# Design review of a nanobody against a GFA family protein

The target was a GFA family protein from Nocardia sp. NBC_01388, or possibly one domain of it.

Target sequence: MDGKFLSSVLGAQQLRSQVDGGCLCGNIRFSATGAPDFPHLCSCEHCQRLSGAPVMSWVSFPSEGFEWTGPGGEPTWFETFPQICRGFCPSCGSTMASKGDEEGLVGVTMMSLDDHTSLVPERQSFRPNAVPWLPIVGAQD

Starting nanobody, 115 residues: QVQLVESGGGLVQAGGSLRLSCAASGFTGRSYVLYWYRQAPGKEREWVAAIDIGSGHAEYADSVKGRFTISRDNAKNTVYLQMNSLKPEDTAVYYCYVDSSEDYWGQGTQVTVSA

Folding the sequences together gives this model.
């Protein structure tokens, strides 16, 4: 069996059992052992204001196997809706996480991942609120 | 495998109210954003409102802000669009739409607002 076949099979699954990430300054870090779920962009108003950018990028991991590993512990949580929180590093301001959106999942910003190059967002939430000067990901037929 | 079925459309006089429902079935257990779009005869389809099923975060087109409210009942897998202070310009076929692993559109429900 050549390496092309094995790469094709593993391309449908994580090549590693663990991913790591963190904020700009290293105070807040995390590890996750579950499979990434739903890498996507979001152009909702909250994402735009929280980041100061036209979109944020997100991916979720099972909360089982997700750990905060940095010297600062968990991020500081800001409640956006009842029991729905966005997490940021209080030392450097990096927006990093979302919790409470979906039971059993923790969301992280994709740019918080140490290696984000293998995750390609194919969908964009709240596309009607996207700025007209940035092409929309996943606009199609 | 997701199926979307709109209901609640009808004829109403200007200033009246209607509540549309979008029943969604076939979920795979992931959160999603549900959108309402509308299309009047001879016009392009336009966005009306959206809700993130997981967070409850809702956004509205400027033309309906303050008059329409989108809400969810996750136990029934149903999203509602409460339309108040209806105007003749709101006359259209209303569609629910979900952008998840694929694009899913409902069949549409007609809303007609008479002067």
């Amino acid at each position: 069996m050549d390496g092309k076949f094995l790469s094709s099979v593993l391309g449908a699954q994580q090549l590693r059992s663990q991913v790591d990430g963190g904020c700009l300054c290293g105070n807040i870090r995390f590890s996750a052992t579950g499979a990434p779920d739903f890498p996507h962009l979001c152009s909702c108003e909250h994402c735009q204001r929280l980041s100061g950018a036209p979109v944020m990028s997100w991916v979720s991991f099972p909360s089982e196997g997700f750990e905060w590993t940095g010297p600062g512990g968990e991020p500081t949580w800001f409640e956006t809706f009842p029991q729905i929180c966005r997490g940021f590093c209080p030392s450097c301001g990096s927006t990093m996480a979302s919790k409470g959106d979906e039971e059993g999942l923790v969301g992280v910003t994709m740019m918080s991942l140490d290696d984000h190059t293998s995750l390609v967002p194919e969908r964009q939430s709240f596309r009607p609120n996207a700025v007209p000067w940035l092409p929309i990901v996943g606009a199609q037929d | 495998q997701v199926q979307l079925v709109e209901s609640g459309g009808g004829l109403v006089q200007a200033g009246g109210s209607l509540r549309l429902s979008c029943a969604a079935s076939g979920f795979t257990g992931r959160s999603y954003v549900l959108y309402w779009y509308r299309q009047a005869p001879g016009k392009e389809r336009e966005w009306v409102a959206a809700i993130d099923i997981g967070s409850g975060h809702a956004e509205y087109a400027d033309s309906v802000k303050g008059r329409f409210t989108i809400s969810r009942d996750n136990a029934k897998n149903t999203v509602y669009l409460q339309m108040n202070s209806l105007k003749p310009e709101d006359t259209a076929v209303y569609y629910c739409y979900v952008d998840s692993s694929e694009d899913y559109w409902g069949q549409g429900t007609q809303v007609t607002v008479s002067a």

The site combined the target's R123 to N129 stretch, a patch around C44, H46 and F81, and loops bearing F38 and the acidic D37, D101 and E102. Initially, binder V33, Y35, A50, D52, H57 and E59 surrounded target F126, while CDR3 engaged target R123 and R127. Numbering is sequential along each chain, not an antibody scheme.

All structures were computed, and the effect of each substitution was inferred from those models rather than measured. Each mutant was built on the baseline, the best design at that point.

1. The bottom line on A50Y, G54Y and D99L was poorer predicted binding. In CDR2, Y50 stayed against target F126, and Y54 reached target F81, P82 and I84. In CDR3, leucine replaced D99's salt bridges to target R123 and R127 with uncharged packing. That loss may have outweighed the new contacts, although the pose also shifted.

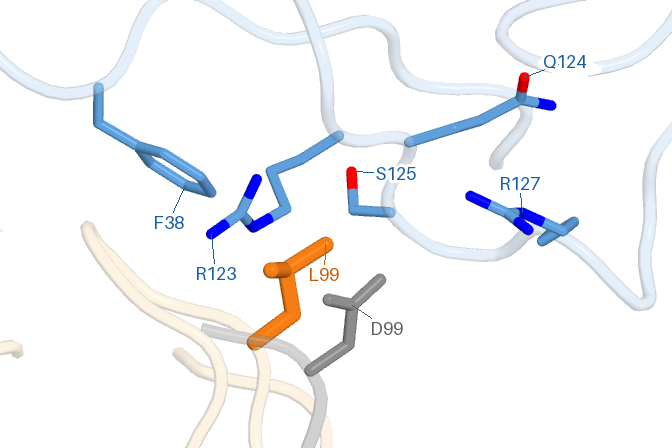
D99L near target F38, R123 and R127, with the old side chain gray, the new one orange and target residues blue. These views use one predicted model apiece and draw its polar contacts as dashes; the text counts only contacts that most of the models share.

2. The R30Q/G54Q mutant was expected to bind less avidly than the baseline. Q54 gained contact with target E103, but CDR1 lost both R30's packing on target F38 and S31's backbone hydrogen bond to target E102. The gain apparently did not compensate for a looser CDR1.

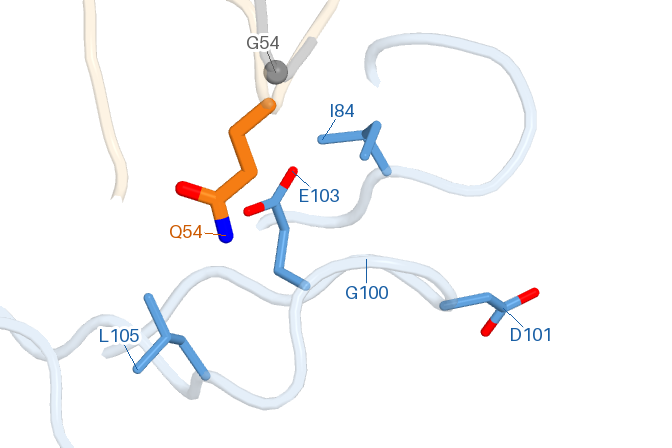
G54Q with target I84, D101 and E103.

3. Against this target, I51L/S55N was a worse predicted binder than the baseline. CDR2 position 51 only grazed target F126 with either side chain. The larger N55 kept serine's contact with target I84 but not F81, and the CDR1 contacts lost in mutant 2 disappeared again.

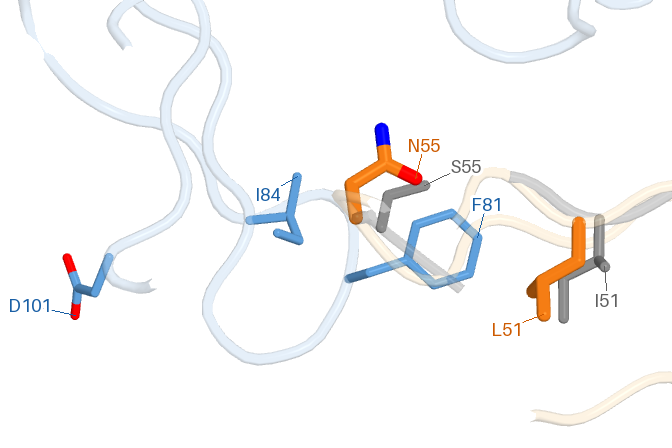
S55N and I51L with target F81, I84 and D101.

4. The S55V/Y97F/D103E mutant was modelled as a weaker binder than the baseline. V55 no longer rested against target F81 and I84, and F97 lacked the hydroxyl for hydrogen bonding to target R127. The longer acid at binder position 103 switched its salt bridge from target R123 to R127. New packing elsewhere seemingly fell short of offsetting the losses.

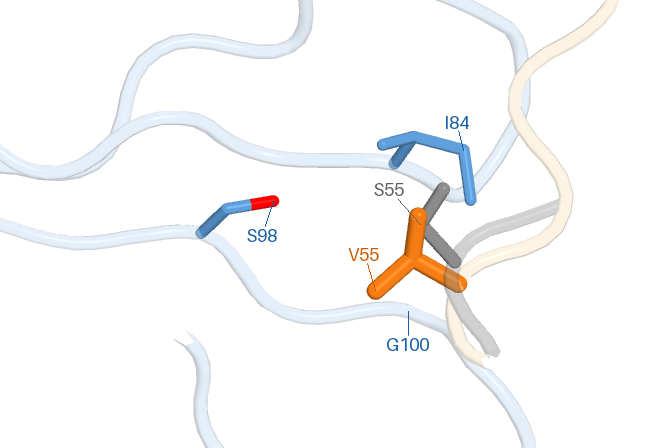
S55V with target I84, S98 and G100, the old binder overlaid on the new pose.

5. For Y35L with I51L, the result was far poorer predicted binding. The nanobody could not be placed reliably. In CDR1, Y35 had hydrogen bonded to the backbone of target F126 and lain against F126 and P128. Leucine has neither ring nor hydroxyl, and I51L had appeared in the less damaging mutant 3, making Y35L the likelier cause.

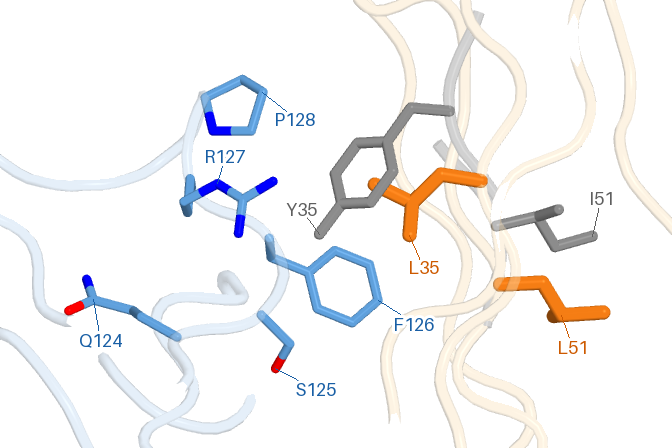
Y35L and I51L with target Q124 through P128.

6. The G29L/R30I mutant was predicted to bind less tightly than the baseline. Neither new CDR1 side chain found a consistent partner, and R30's contact with target F38 was gone. Hydrophobic bulk generally helps only where it can be buried.

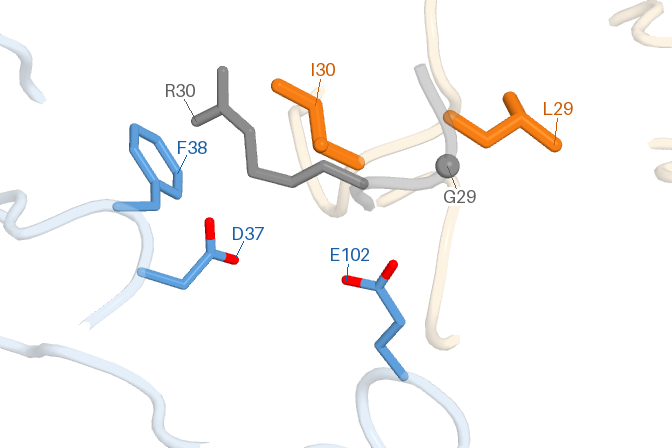
R30I and G29L with target D37, F38 and E102.

7. Toward the target, H57I/D99Q/D103E was computed to be a worse binder than the baseline. In CDR2, I57 retained target C44, H46 and F81 but lost F126. Neutral Q99 merely packed against target R123, and binder E103 had no lasting contact. Losing the CDR3 salt bridges plausibly contributed.

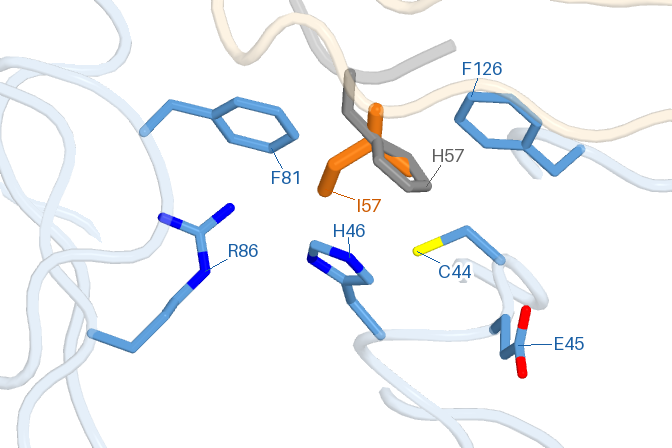
H57I with target C44, H46, F81 and F126.

8. The G56I/E59W mutant was a much weaker predicted binder than the baseline. No dependable pose emerged. Binder E59 had touched target C44 and F126 and hydrogen bonded to the backbone of target E45, despite their like charges. Tryptophan may have disrupted that fit, or isoleucine may have strained CDR2 where glycine had allowed flexibility.

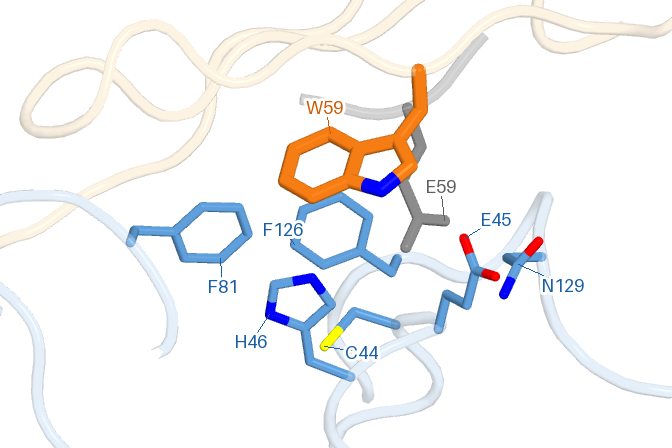
E59W with target C44, E45 and F126.

9. G56A with S101T came down to poorer predicted binding. A56 remained marginal to target F81, while T101 lost serine's backbone hydrogen bond to target R123. Binder Y35 also stopped packing against target F126 and P128. A new salt bridge from binder R72 to target D101 apparently could not make up for this.

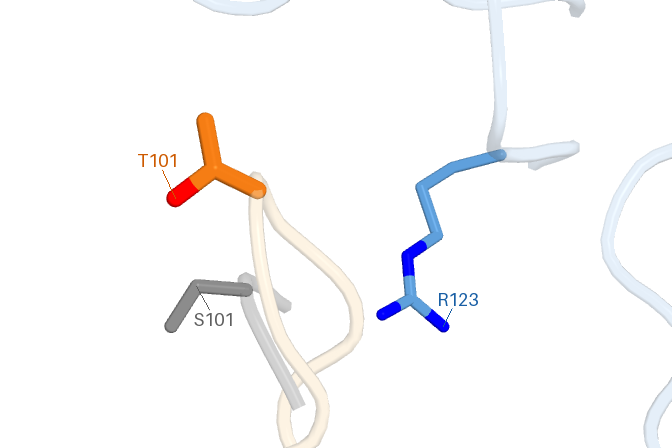
S101T with target R123.

10. The S31R/A58P mutant was expected to bind more avidly than the baseline, and both substitutions were carried forward. P58 met target F81, where alanine had made no stable contact, and may have stiffened CDR2. R31 gave up serine's backbone hydrogen bond but brought positive charge near target D101 and E102. Binder H57 lost target C44 and F81, so the contacts alone did not explain the gain.

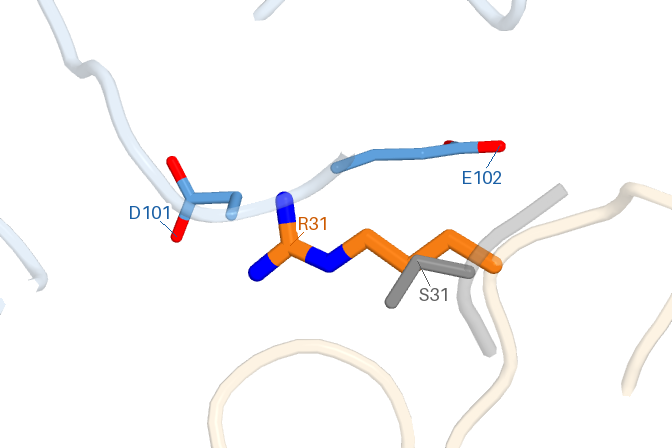
S31R with target D101 and E102.

11. Against this target, G56L/H57A/Y97L was a far worse predicted binder than the new baseline. Alanine removed the H57 ring that had lain against target H46 and F126, L97 could not reproduce tyrosine's hydrogen bond to target R127, and L56 found no partner. Weakening CDR2 and CDR3 together probably explained the large drop.

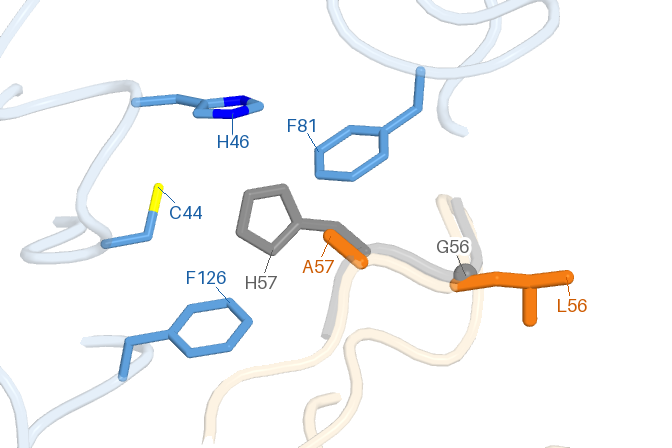
H57A and G56L with target C44, H46, F81 and F126.

12. The G56A/P58T mutant was modelled as a much weaker binder than the baseline. A56 now packed against target F81, while T58 lost proline's contact with it. Touching that ring seemed insufficient in itself, suggesting that glycine, proline or both helped to shape CDR2.

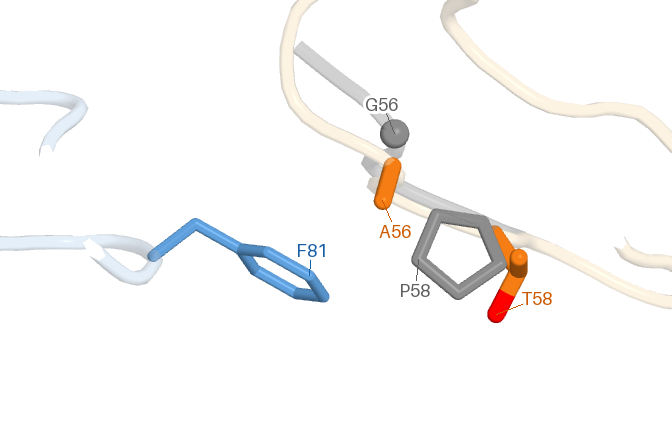
P58T and G56A with target F81.

13. The bottom line on H57Y with S100T was improved predicted binding, and both entered the baseline. The larger Y57 ring kept target H46 and F126 and recovered C44 and F81. T100 lost serine's backbone hydrogen bond to target R123, so fuller aromatic packing was the more plausible explanation, though neither substitution was tested alone.

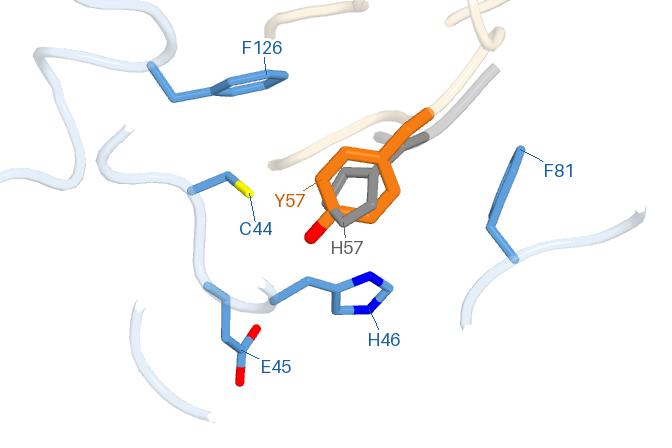
H57Y with target C44, H46, F81 and F126.

14. The R30L/T100W/D103E mutant was predicted to bind more tightly than the baseline, and all three substitutions were kept. L30 settled against target E102, W100 restored the backbone hydrogen bond to target R123, and binder E103 only brushed target R127. Binder R31 gained a salt bridge to target D37, while binder D99 and S101 regained their bonds to target R123. The benefit may have come partly from repositioning these neighbors.

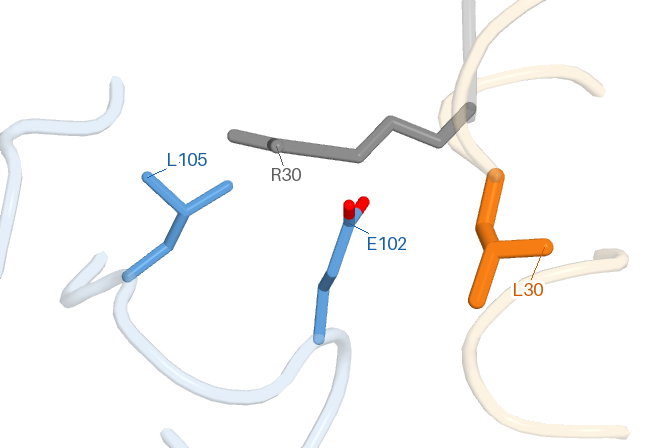
R30L with target E102 and L105.

15. Toward the target, Y35F/D52K/G54L was computed to be a far worse binder than the baseline. F35 preserved the ring packing but lost the hydrogen bond to target F126. K52 paired with target D101 and L54 touched target E102, yet binder D99 and S101 lost their bonds to target R123. The original polar contacts seemed worth more than their replacements.

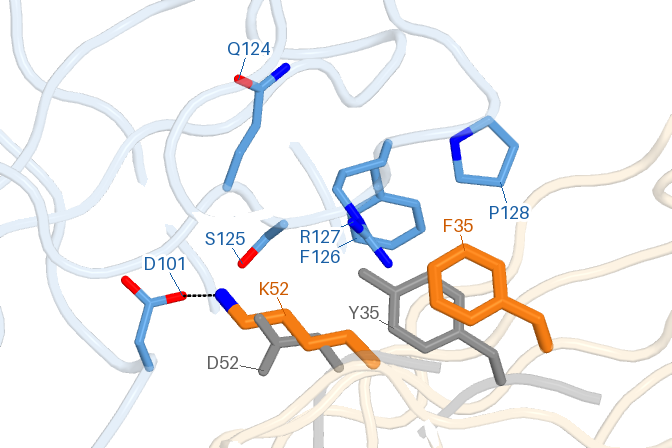
Y35F and D52K with target D101, F126 and P128.

16. The Y35K/D52G/D99A mutant was a much weaker predicted binder than the baseline. Its placement was too uncertain to assign contacts. It removed the Y35 and D52 side chains that had flanked target F126, along with the acid bridging target R123 and R127, probably dismantling the center of the interface.

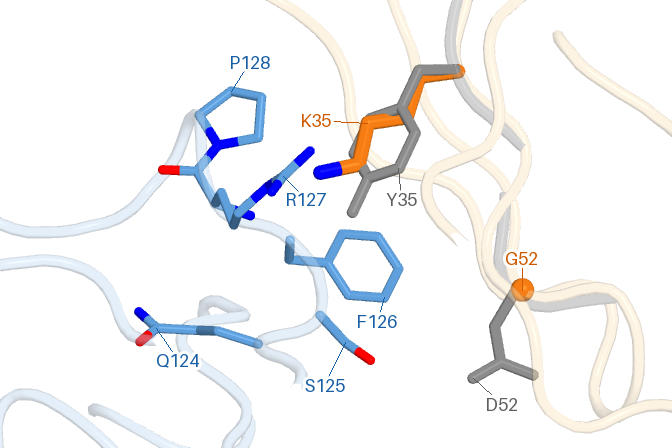
Y35K and D52G with target Q124 through P128, the mutant overlaid on the earlier design's pose.

17. For G29I, I51T and P58I, the result was far poorer predicted binding. I29 found no regular partner, T51 stayed peripheral, and I58 still touched target F81. Binder L30 lost target E102, but the contacts explained little of so large a drop. Losing proline's rigidity or I51's internal packing may have unsettled CDR2.

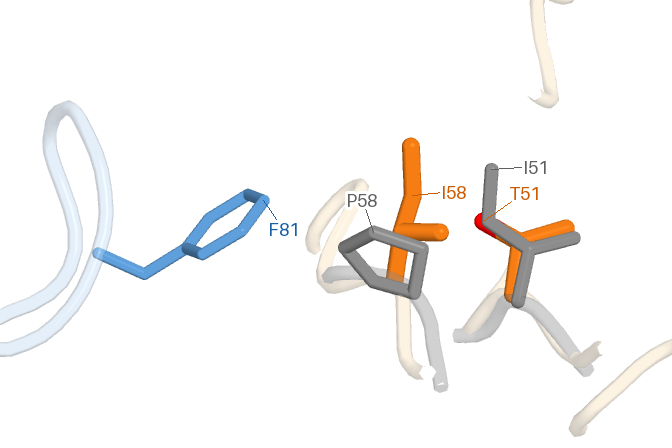
P58I and I51T with target F81.

18. The Y57L/E103M mutant was expected to bind far less avidly than the baseline. L57 reached the same target residues as tyrosine, though without a flat aromatic face. M103 lay against target Q140, while binder D99 and S101 lost their bonds to target R123. Either the missing ring or the disturbed CDR3 could have been responsible.

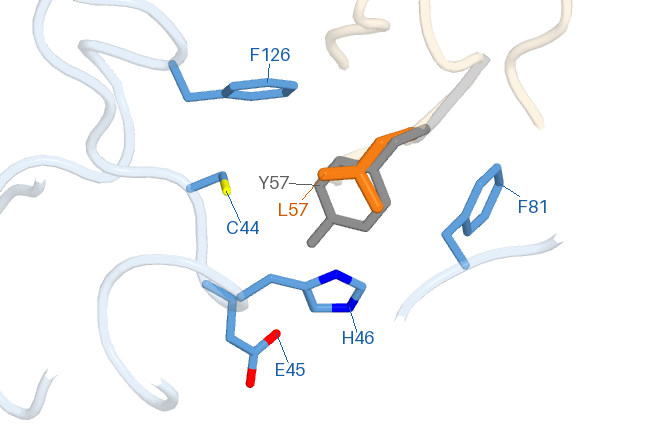
Y57L with target C44, H46, F81 and F126.

The best design was mutant 14, with far better predicted binding than the start. It carried R30L, S31R, H57Y, A58P, S100W and D103E.

Final sequence: QVQLVESGGGLVQAGGSLRLSCAASGFTGLRYVLYWYRQAPGKEREWVAAIDIGSGYPEYADSVKGRFTISRDNAKNTVYLQMNSLKPEDTAVYYCYVDWSEEYWGQGTQVTVSA

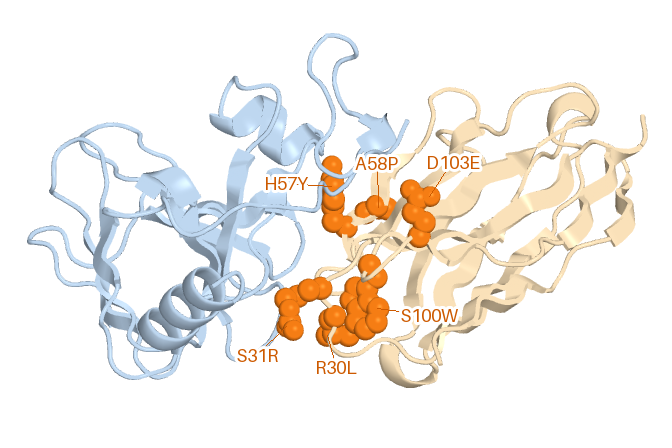
The final complex, with the target pale blue, the binder pale orange and side chains that differ from the start as orange spheres.

The predictions favored a binder that enclosed target F126, with tyrosine at binder position 35 for packing and a hydrogen bond, and tyrosine at 57 to span target C44, H46 and F81 as well. In CDR2 they favored keeping D52, G56, P58 and E59. Target R123 and R127 were best met by an acid at binder position 99, the Y97 hydroxyl and backbone hydrogen bonds from W100 and S101. The target's acidic D37 and E102 suited arginine at binder position 31, beside L30.

Because substitutions always came in groups, these individual preferences remained inferences. The predictions disfavored mutants that removed the binder's Y35 hydroxyl, put an aliphatic residue at 57, neutralized D99, replaced P58, or added bulk at G54 or G56, even when new contacts formed.